User: The target is Dnd system-associated protein 4 from Methanosarcinaceae: MAVFTDDKYRIKRSKIYEDAMKDLINAQILKTYRDILVLSAAIGYANNRFRPIDKPAADGVLMQFFKSDDKNMMDLLAFIKTKDPTILFTADKYQYFEGYANGGFSILLKILDFVDMEDYASSVNRKETLISLYAHLITGDYVFDDDDFFE

The starting design is a 68-residue minibinder: MSEEEYDEFIEELKFIANALIQLDAAKKNLPKEFYKKIIKKAMKRAEKSPVYADMFYEFLEKLYEEAN

Where does it sit?

Expert: Its first helix lies along a mostly helical site. The helix's beginning meets target K31, R34, D35 and R126, its middle covers hydrophobic L39, L130, L133 and Y134, and its far end reaches Y45 and L76. Every structure and outcome here is a computer prediction, not a measurement.

User: What happens in the first round, with binder changes Y6Q and D24L?

Expert: The design is less likely to bind, by the model. Near opposite ends of the first helix, Y6 originally hydrogen-bonds to the backbone of target I29, and D24 to target Y45. The variant cannot be placed reliably, so neither change can be singled out. The start remains the running best.

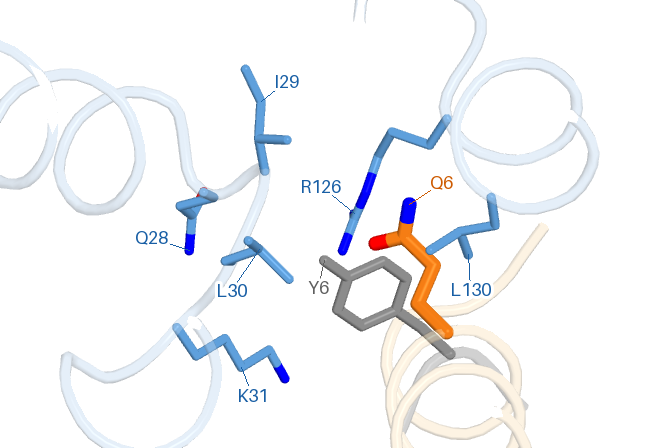
Y6Q laid onto the earlier pose near target I29, K31, R126 and L130, with the old side chain gray, the new one orange and target residues blue. These views use one predicted model apiece and draw its polar contacts as dashes; the text goes by what most predictions agree on, which may be fewer bonds.

User: What about N18Q, midway along that helix?

Expert: The modelled interface improves greatly. N18 hydrogen-bonds to the backbone of target D69, whereas Q18 rests against D69 and bonds to D70, still touching M73. The extra methylene probably lets the amide reach a better partner. N18Q is carried forward.

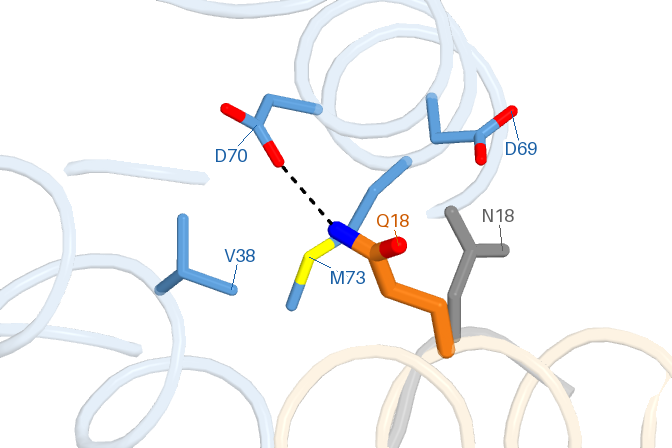
N18Q beside target V38, D69, D70 and M73.

User: And adding A17W with K28F?

Expert: That is expected to hurt badly, and both are dropped. Binder A17 sits against target L137, while K28 only grazes target Y45. Tryptophan may be too large for the space, but the variant has no dependable pose to confirm this.

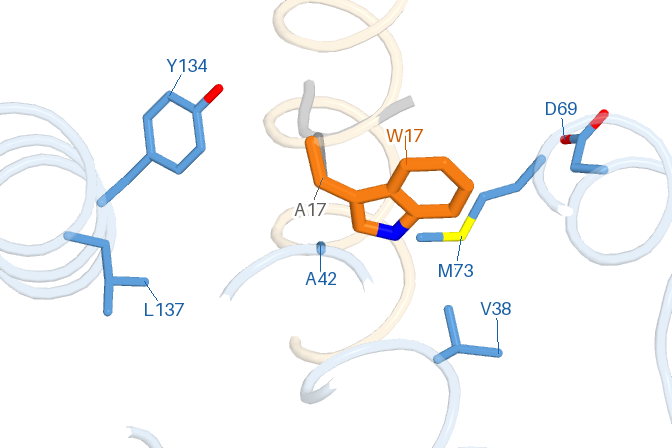
A17W among target V38, A42, M73, Y134 and L137.

User: How does E3L fare, near the binder's amino terminus?

Expert: Predicted binding is about the same, so E3 stays. Salt bridges to target K31 and R126 give way to leucine contact with Q28, suggesting that those bridges are replaceable.

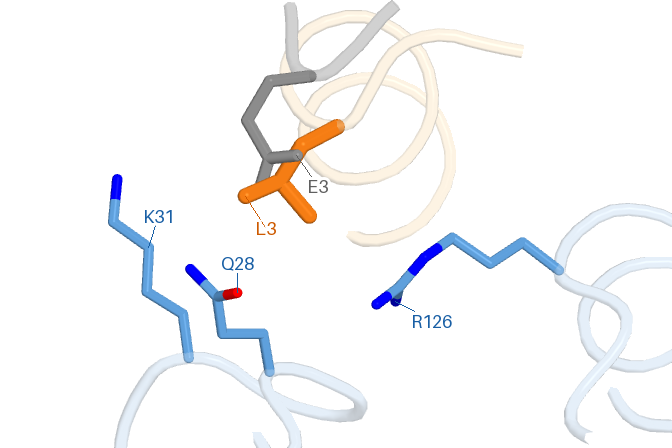
E3L near target Q28, K31 and R126.

User: What does D7Q do, a turn further along?

Expert: The modelled interface deteriorates, and D7 is retained. Aspartate forms a salt bridge with target K31, while neutral glutamine only brushes K31 and D35. Losing the charge pair is a plausible cause.

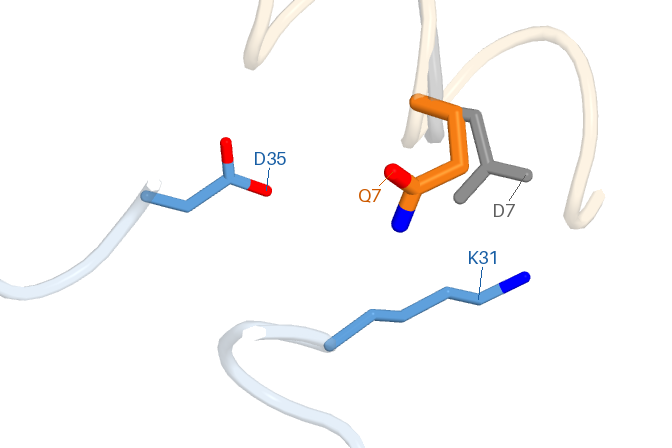
D7Q with target K31 and D35.

User: And L20Y, later in the first helix?

Expert: It is expected to hurt, so leucine stays. L20 lightly touches target L137 and I138, whereas tyrosine presses against Y45, A46 and I138. However, binder Y52 and F56 lose backbone hydrogen bonds to target Y134, so the bulk may disturb the fit elsewhere.

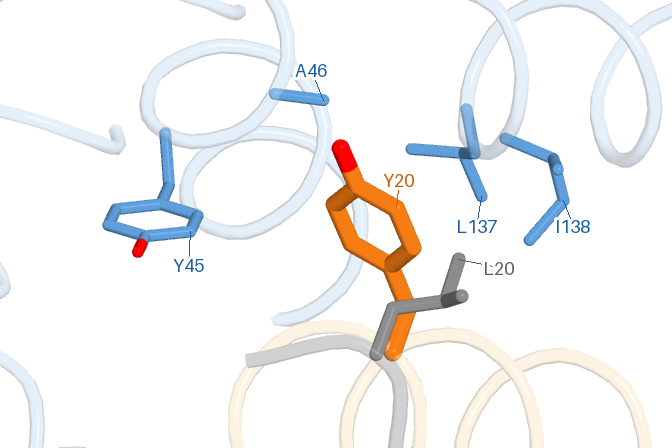
L20Y among target Y45, A46, L137 and I138.

User: What about D7G together with F56H, in the third helix?

Expert: By the model, this variant is far less likely to bind, and it is set aside. Glycine gives up the bridge to target K31 and may loosen the helix. Histidine contacts target Y134 but lacks phenylalanine's packing against I138. Either change could contribute.

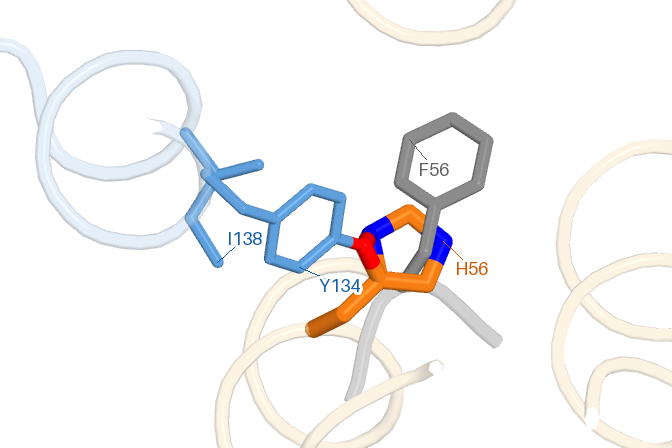
F56H beside target Y134 and I138.

User: How about Y6N with Y52F, in a binder loop?

Expert: The modelled interface deteriorates sharply, so neither is kept. Y6 lies against target I29, K31, R126 and L130, and the small asparagine loses that packing along with the bond to I29's backbone. F52 scarcely reaches target I131 and lacks Y52's backbone bond to Y134. The two effects cannot be separated.

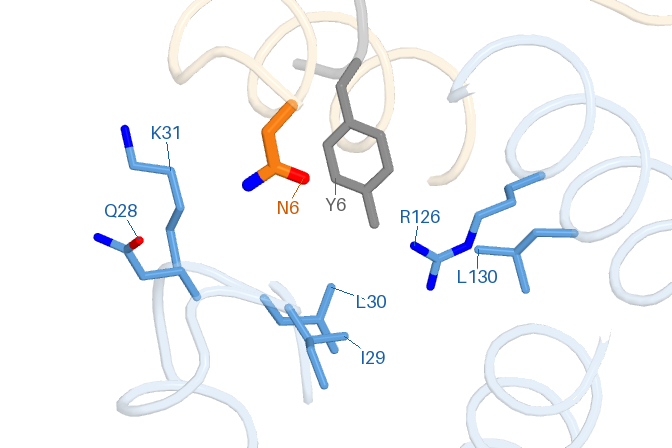
Y6N near target I29, K31, R126 and L130.

User: And Y6N paired with D7E?

Expert: This pair is expected to hurt severely and is discarded. No reliable pose shows what replaces the contacts of binder Y6 and D7 around target K31. Since D7E preserves the charge, losing the ring is the likelier cause, though that is only an inference.

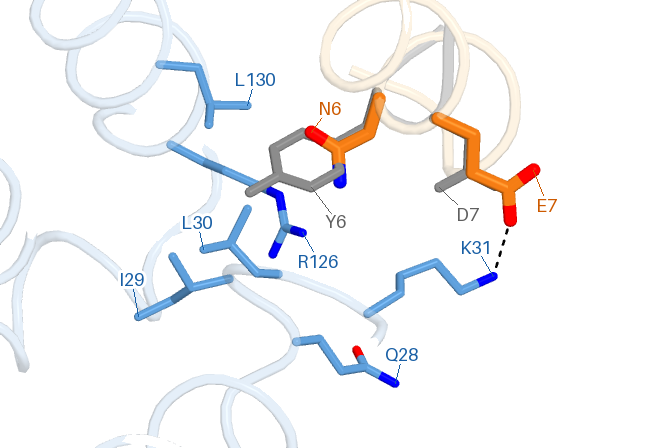
Y6N and D7E near target I29, K31 and R126.

User: What comes of E3V with E11Q?

Expert: The modelled interface holds roughly level, leaving the running best unchanged. V3 loses the bridges to target K31 and R126. Q11 trades a bridge to target R34 for a hydrogen bond to D35, and relief of the repulsion from D35 may offset the losses. Binder D7's bridge also disappears, so it is not always essential.

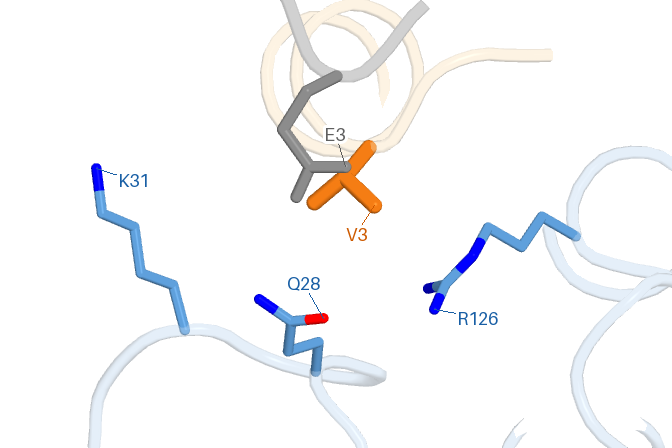
E3V beside target Q28, K31 and R126.

User: What about L13I and I21V, both in the first helix?

Expert: Together they make the design more likely to bind, by the model, and both join the running best. I13 keeps target L133 and Y134 and adds L130. The smaller V21 keeps target A42 and Y45 but leaves M73, L76 and L77. Binder F9 and M55 gain contacts with target I131 and I138, respectively, suggesting better seating overall.

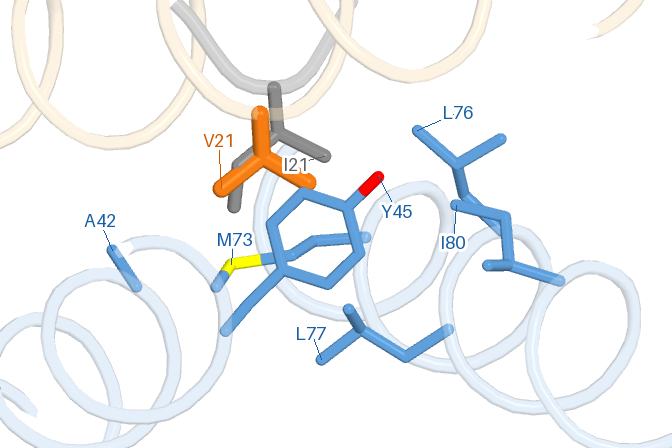
I21V among target A42, Y45, M73, L76 and L77.

User: And a round with D7A and A17M?

Expert: A large deterioration of the modelled interface follows, and both are dropped. A7 loses the bridge to target K31. Where A17 makes only light contact, methionine pushes against target L39, A42, I43 and Y134. Binder Y6 loses target L130 and F9 loses Y134, so the longer side chain may act as a wedge.

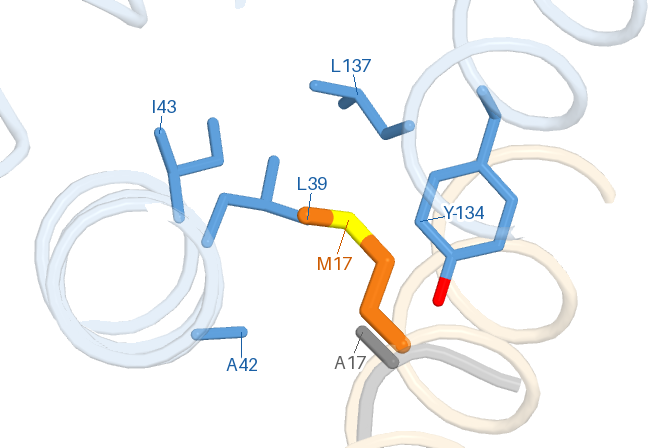
A17M among target L39, A42, I43 and Y134.

User: What does Y6E do alone?

Expert: It is expected to hurt greatly, so Y6 stays. Glutamate gains a salt bridge to target R126 but loses the bond to I29's backbone and the packing against I29, K31 and L130. A charge pair apparently cannot replace the ring and its hydroxyl.

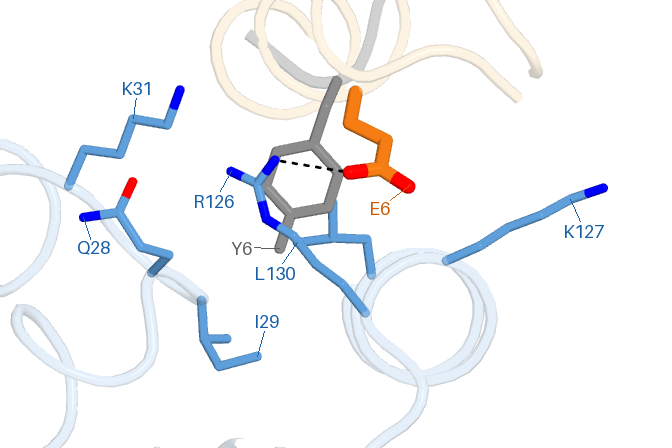
Y6E near target I29, K31, R126 and L130.

User: How do I16A and Q22E fare, in the first helix?

Expert: The modelled interface improves, and both are carried forward. I16 contacts target Y134 and I138, while alanine just skims Y134. E22 settles against target L76, which Q22 only grazes. Binder I10 gains target L30 and I13 gains L39, so the helix may sit more snugly, though neither change alone can be credited.

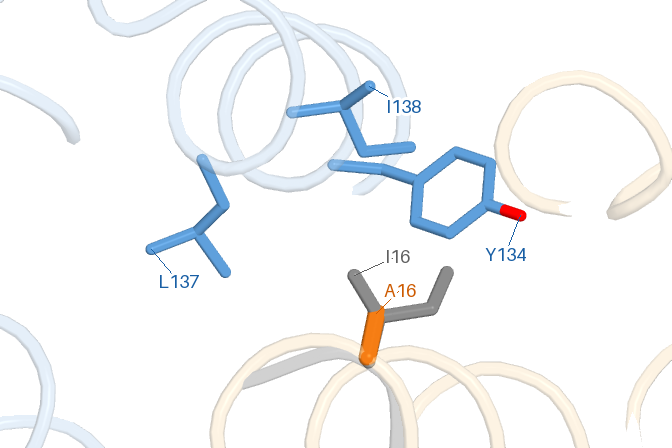
I16A beside target Y134, L137 and I138.

User: What about I10Y?

Expert: Binding becomes much less likely, by the model, and I10 is retained. Isoleucine touches target L30 and L130, whereas tyrosine leaves L130 for D35 and L39, bonding to D35's backbone. Nearby binder Y6 loses its hold on target I29, suggesting that the new ring displaces it.

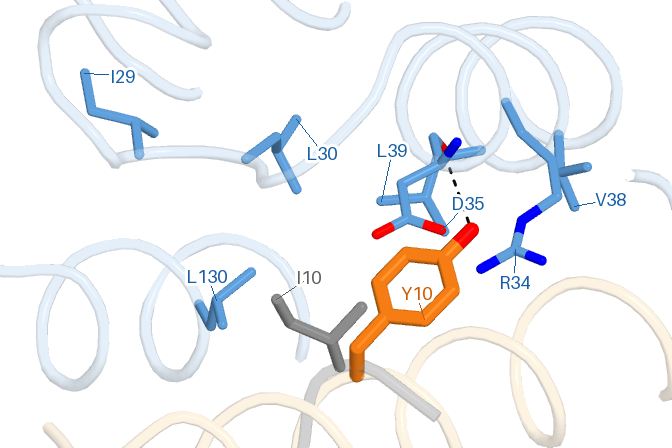
I10Y among target L30, D35, L39 and L130.

User: And F9L, next door?

Expert: That change is expected to hurt and is not kept. Phenylalanine spans target L130, I131 and Y134. Leucine misses I131, probably because it covers less of this hydrophobic surface.

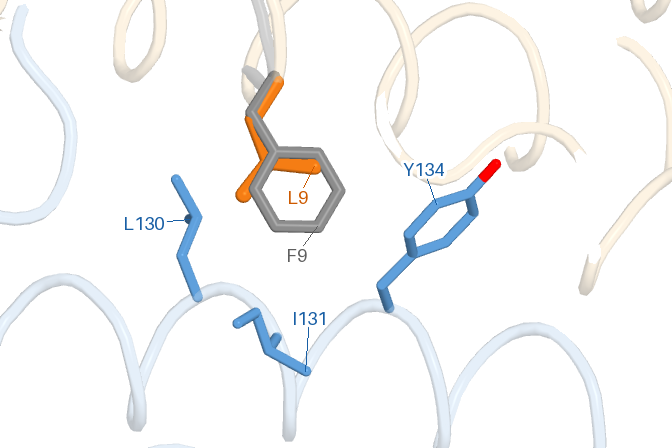
F9L against target L130, I131 and Y134.

User: What if I10Y comes with K14F?

Expert: The modelled interface deteriorates markedly, so both are discarded. Y10 adds hydrogen bonds to target K31's backbone and D35. F14 still touches target D35 and L39 but loses lysine's salt bridges to D35 and D70, and the binder shifts. I10Y already fares poorly alone, so K14F's share is unclear.

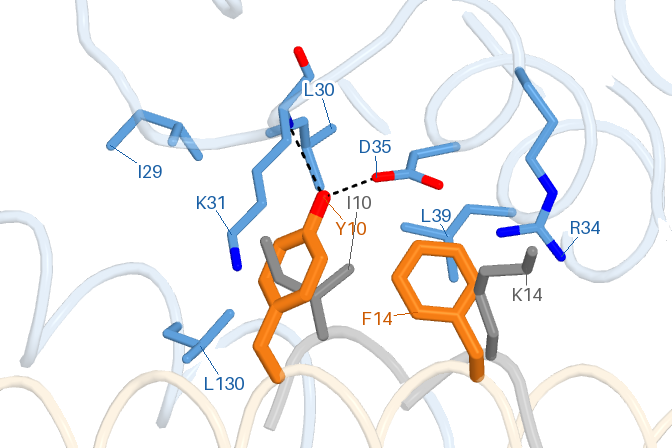
K14F and I10Y near target L30, K31, D35 and L39.

User: How does Q18H do?

Expert: It is expected to hurt considerably, and Q18 stays. Histidine keeps the contacts with target V38, D69 and M73 and a hydrogen bond to D70, so local contacts do not explain the result. Elsewhere, binder E11 loses its bridge to target K67 and binder K14 loses V38, which may contribute.

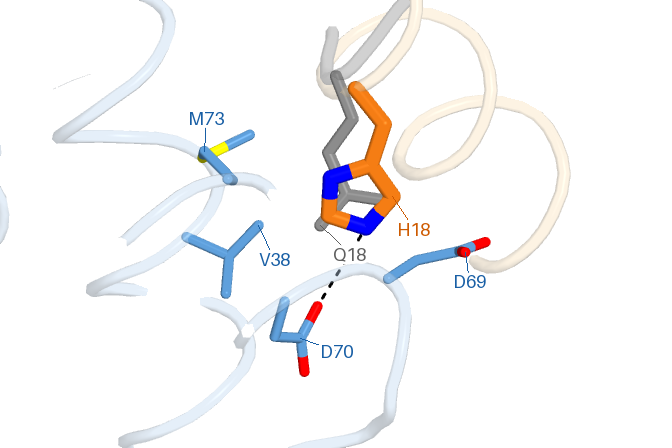
Q18H beside target V38, D69, D70 and M73.

User: And Y6E with K14F?

Expert: The model makes this variant far less likely to bind, and the running best stands. E6 exchanges tyrosine's packing and its bonds to the target backbone for a bridge to R126. F14 lies against target R34, D35, V38 and L39 without lysine's salt bridges, and the binder moves. Y6E is costly alone, so K14F's part is again uncertain.

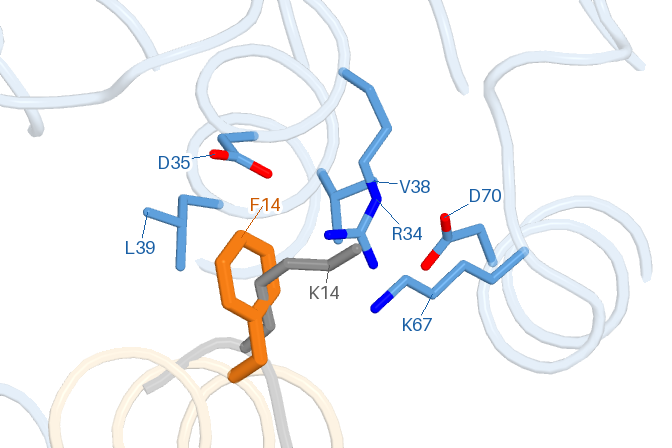
K14F among target R34, D35, V38, L39 and D70.

User: Which design is best overall?

Expert: The one carrying L13I, I16A, N18Q, I21V and Q22E: MSEEEYDEFIEEIKFAAQALVELDAAKKNLPKEFYKKIIKKAMKRAEKSPVYADMFYEFLEKLYEEAN

Its interface is confidently predicted, and by the model it is far more likely to bind than the start.

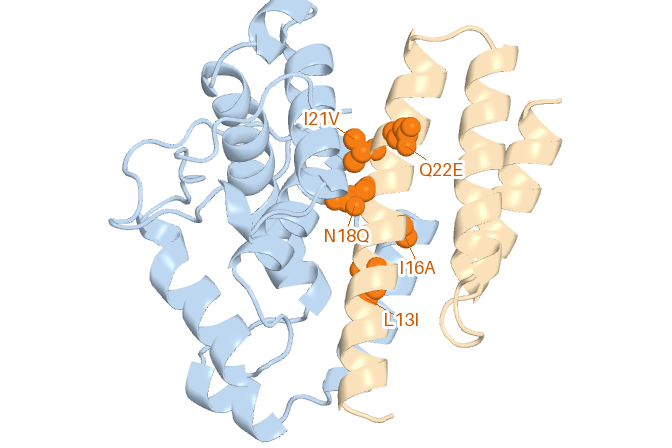
The final complex, with the target pale blue, the binder pale orange and side chains that differ from the start as orange spheres.

User: What does this target want from a binder?

Expert: The predictions favor a helix with closely fitted hydrophobic side chains and well-placed polar ones. The clearest preferences are tyrosine at binder position 6, bonding to the backbone of target Q28 and I29, and glutamine at 18, reaching target D70. Between them, phenylalanine at 9 and isoleucine at 10 cover the patch around target L130. I13, A16, V21 and E22 are favored too, though only on the evidence of paired changes.

Binder D7 complements target K31, and binder K14 pairs with target D35 and D70, while position 3 tolerates losing its charge. Binder D24 bonds to target Y45, and M55, F56 and F59 of the third helix cover target I138, though their individual worth is untested.

The predictions argue against removing the rings at 6 and 9, placing histidine at 18, or adding bulk at 10, 20 and probably 17. On this surface, a larger side chain often gains contacts of its own while other residues lose theirs.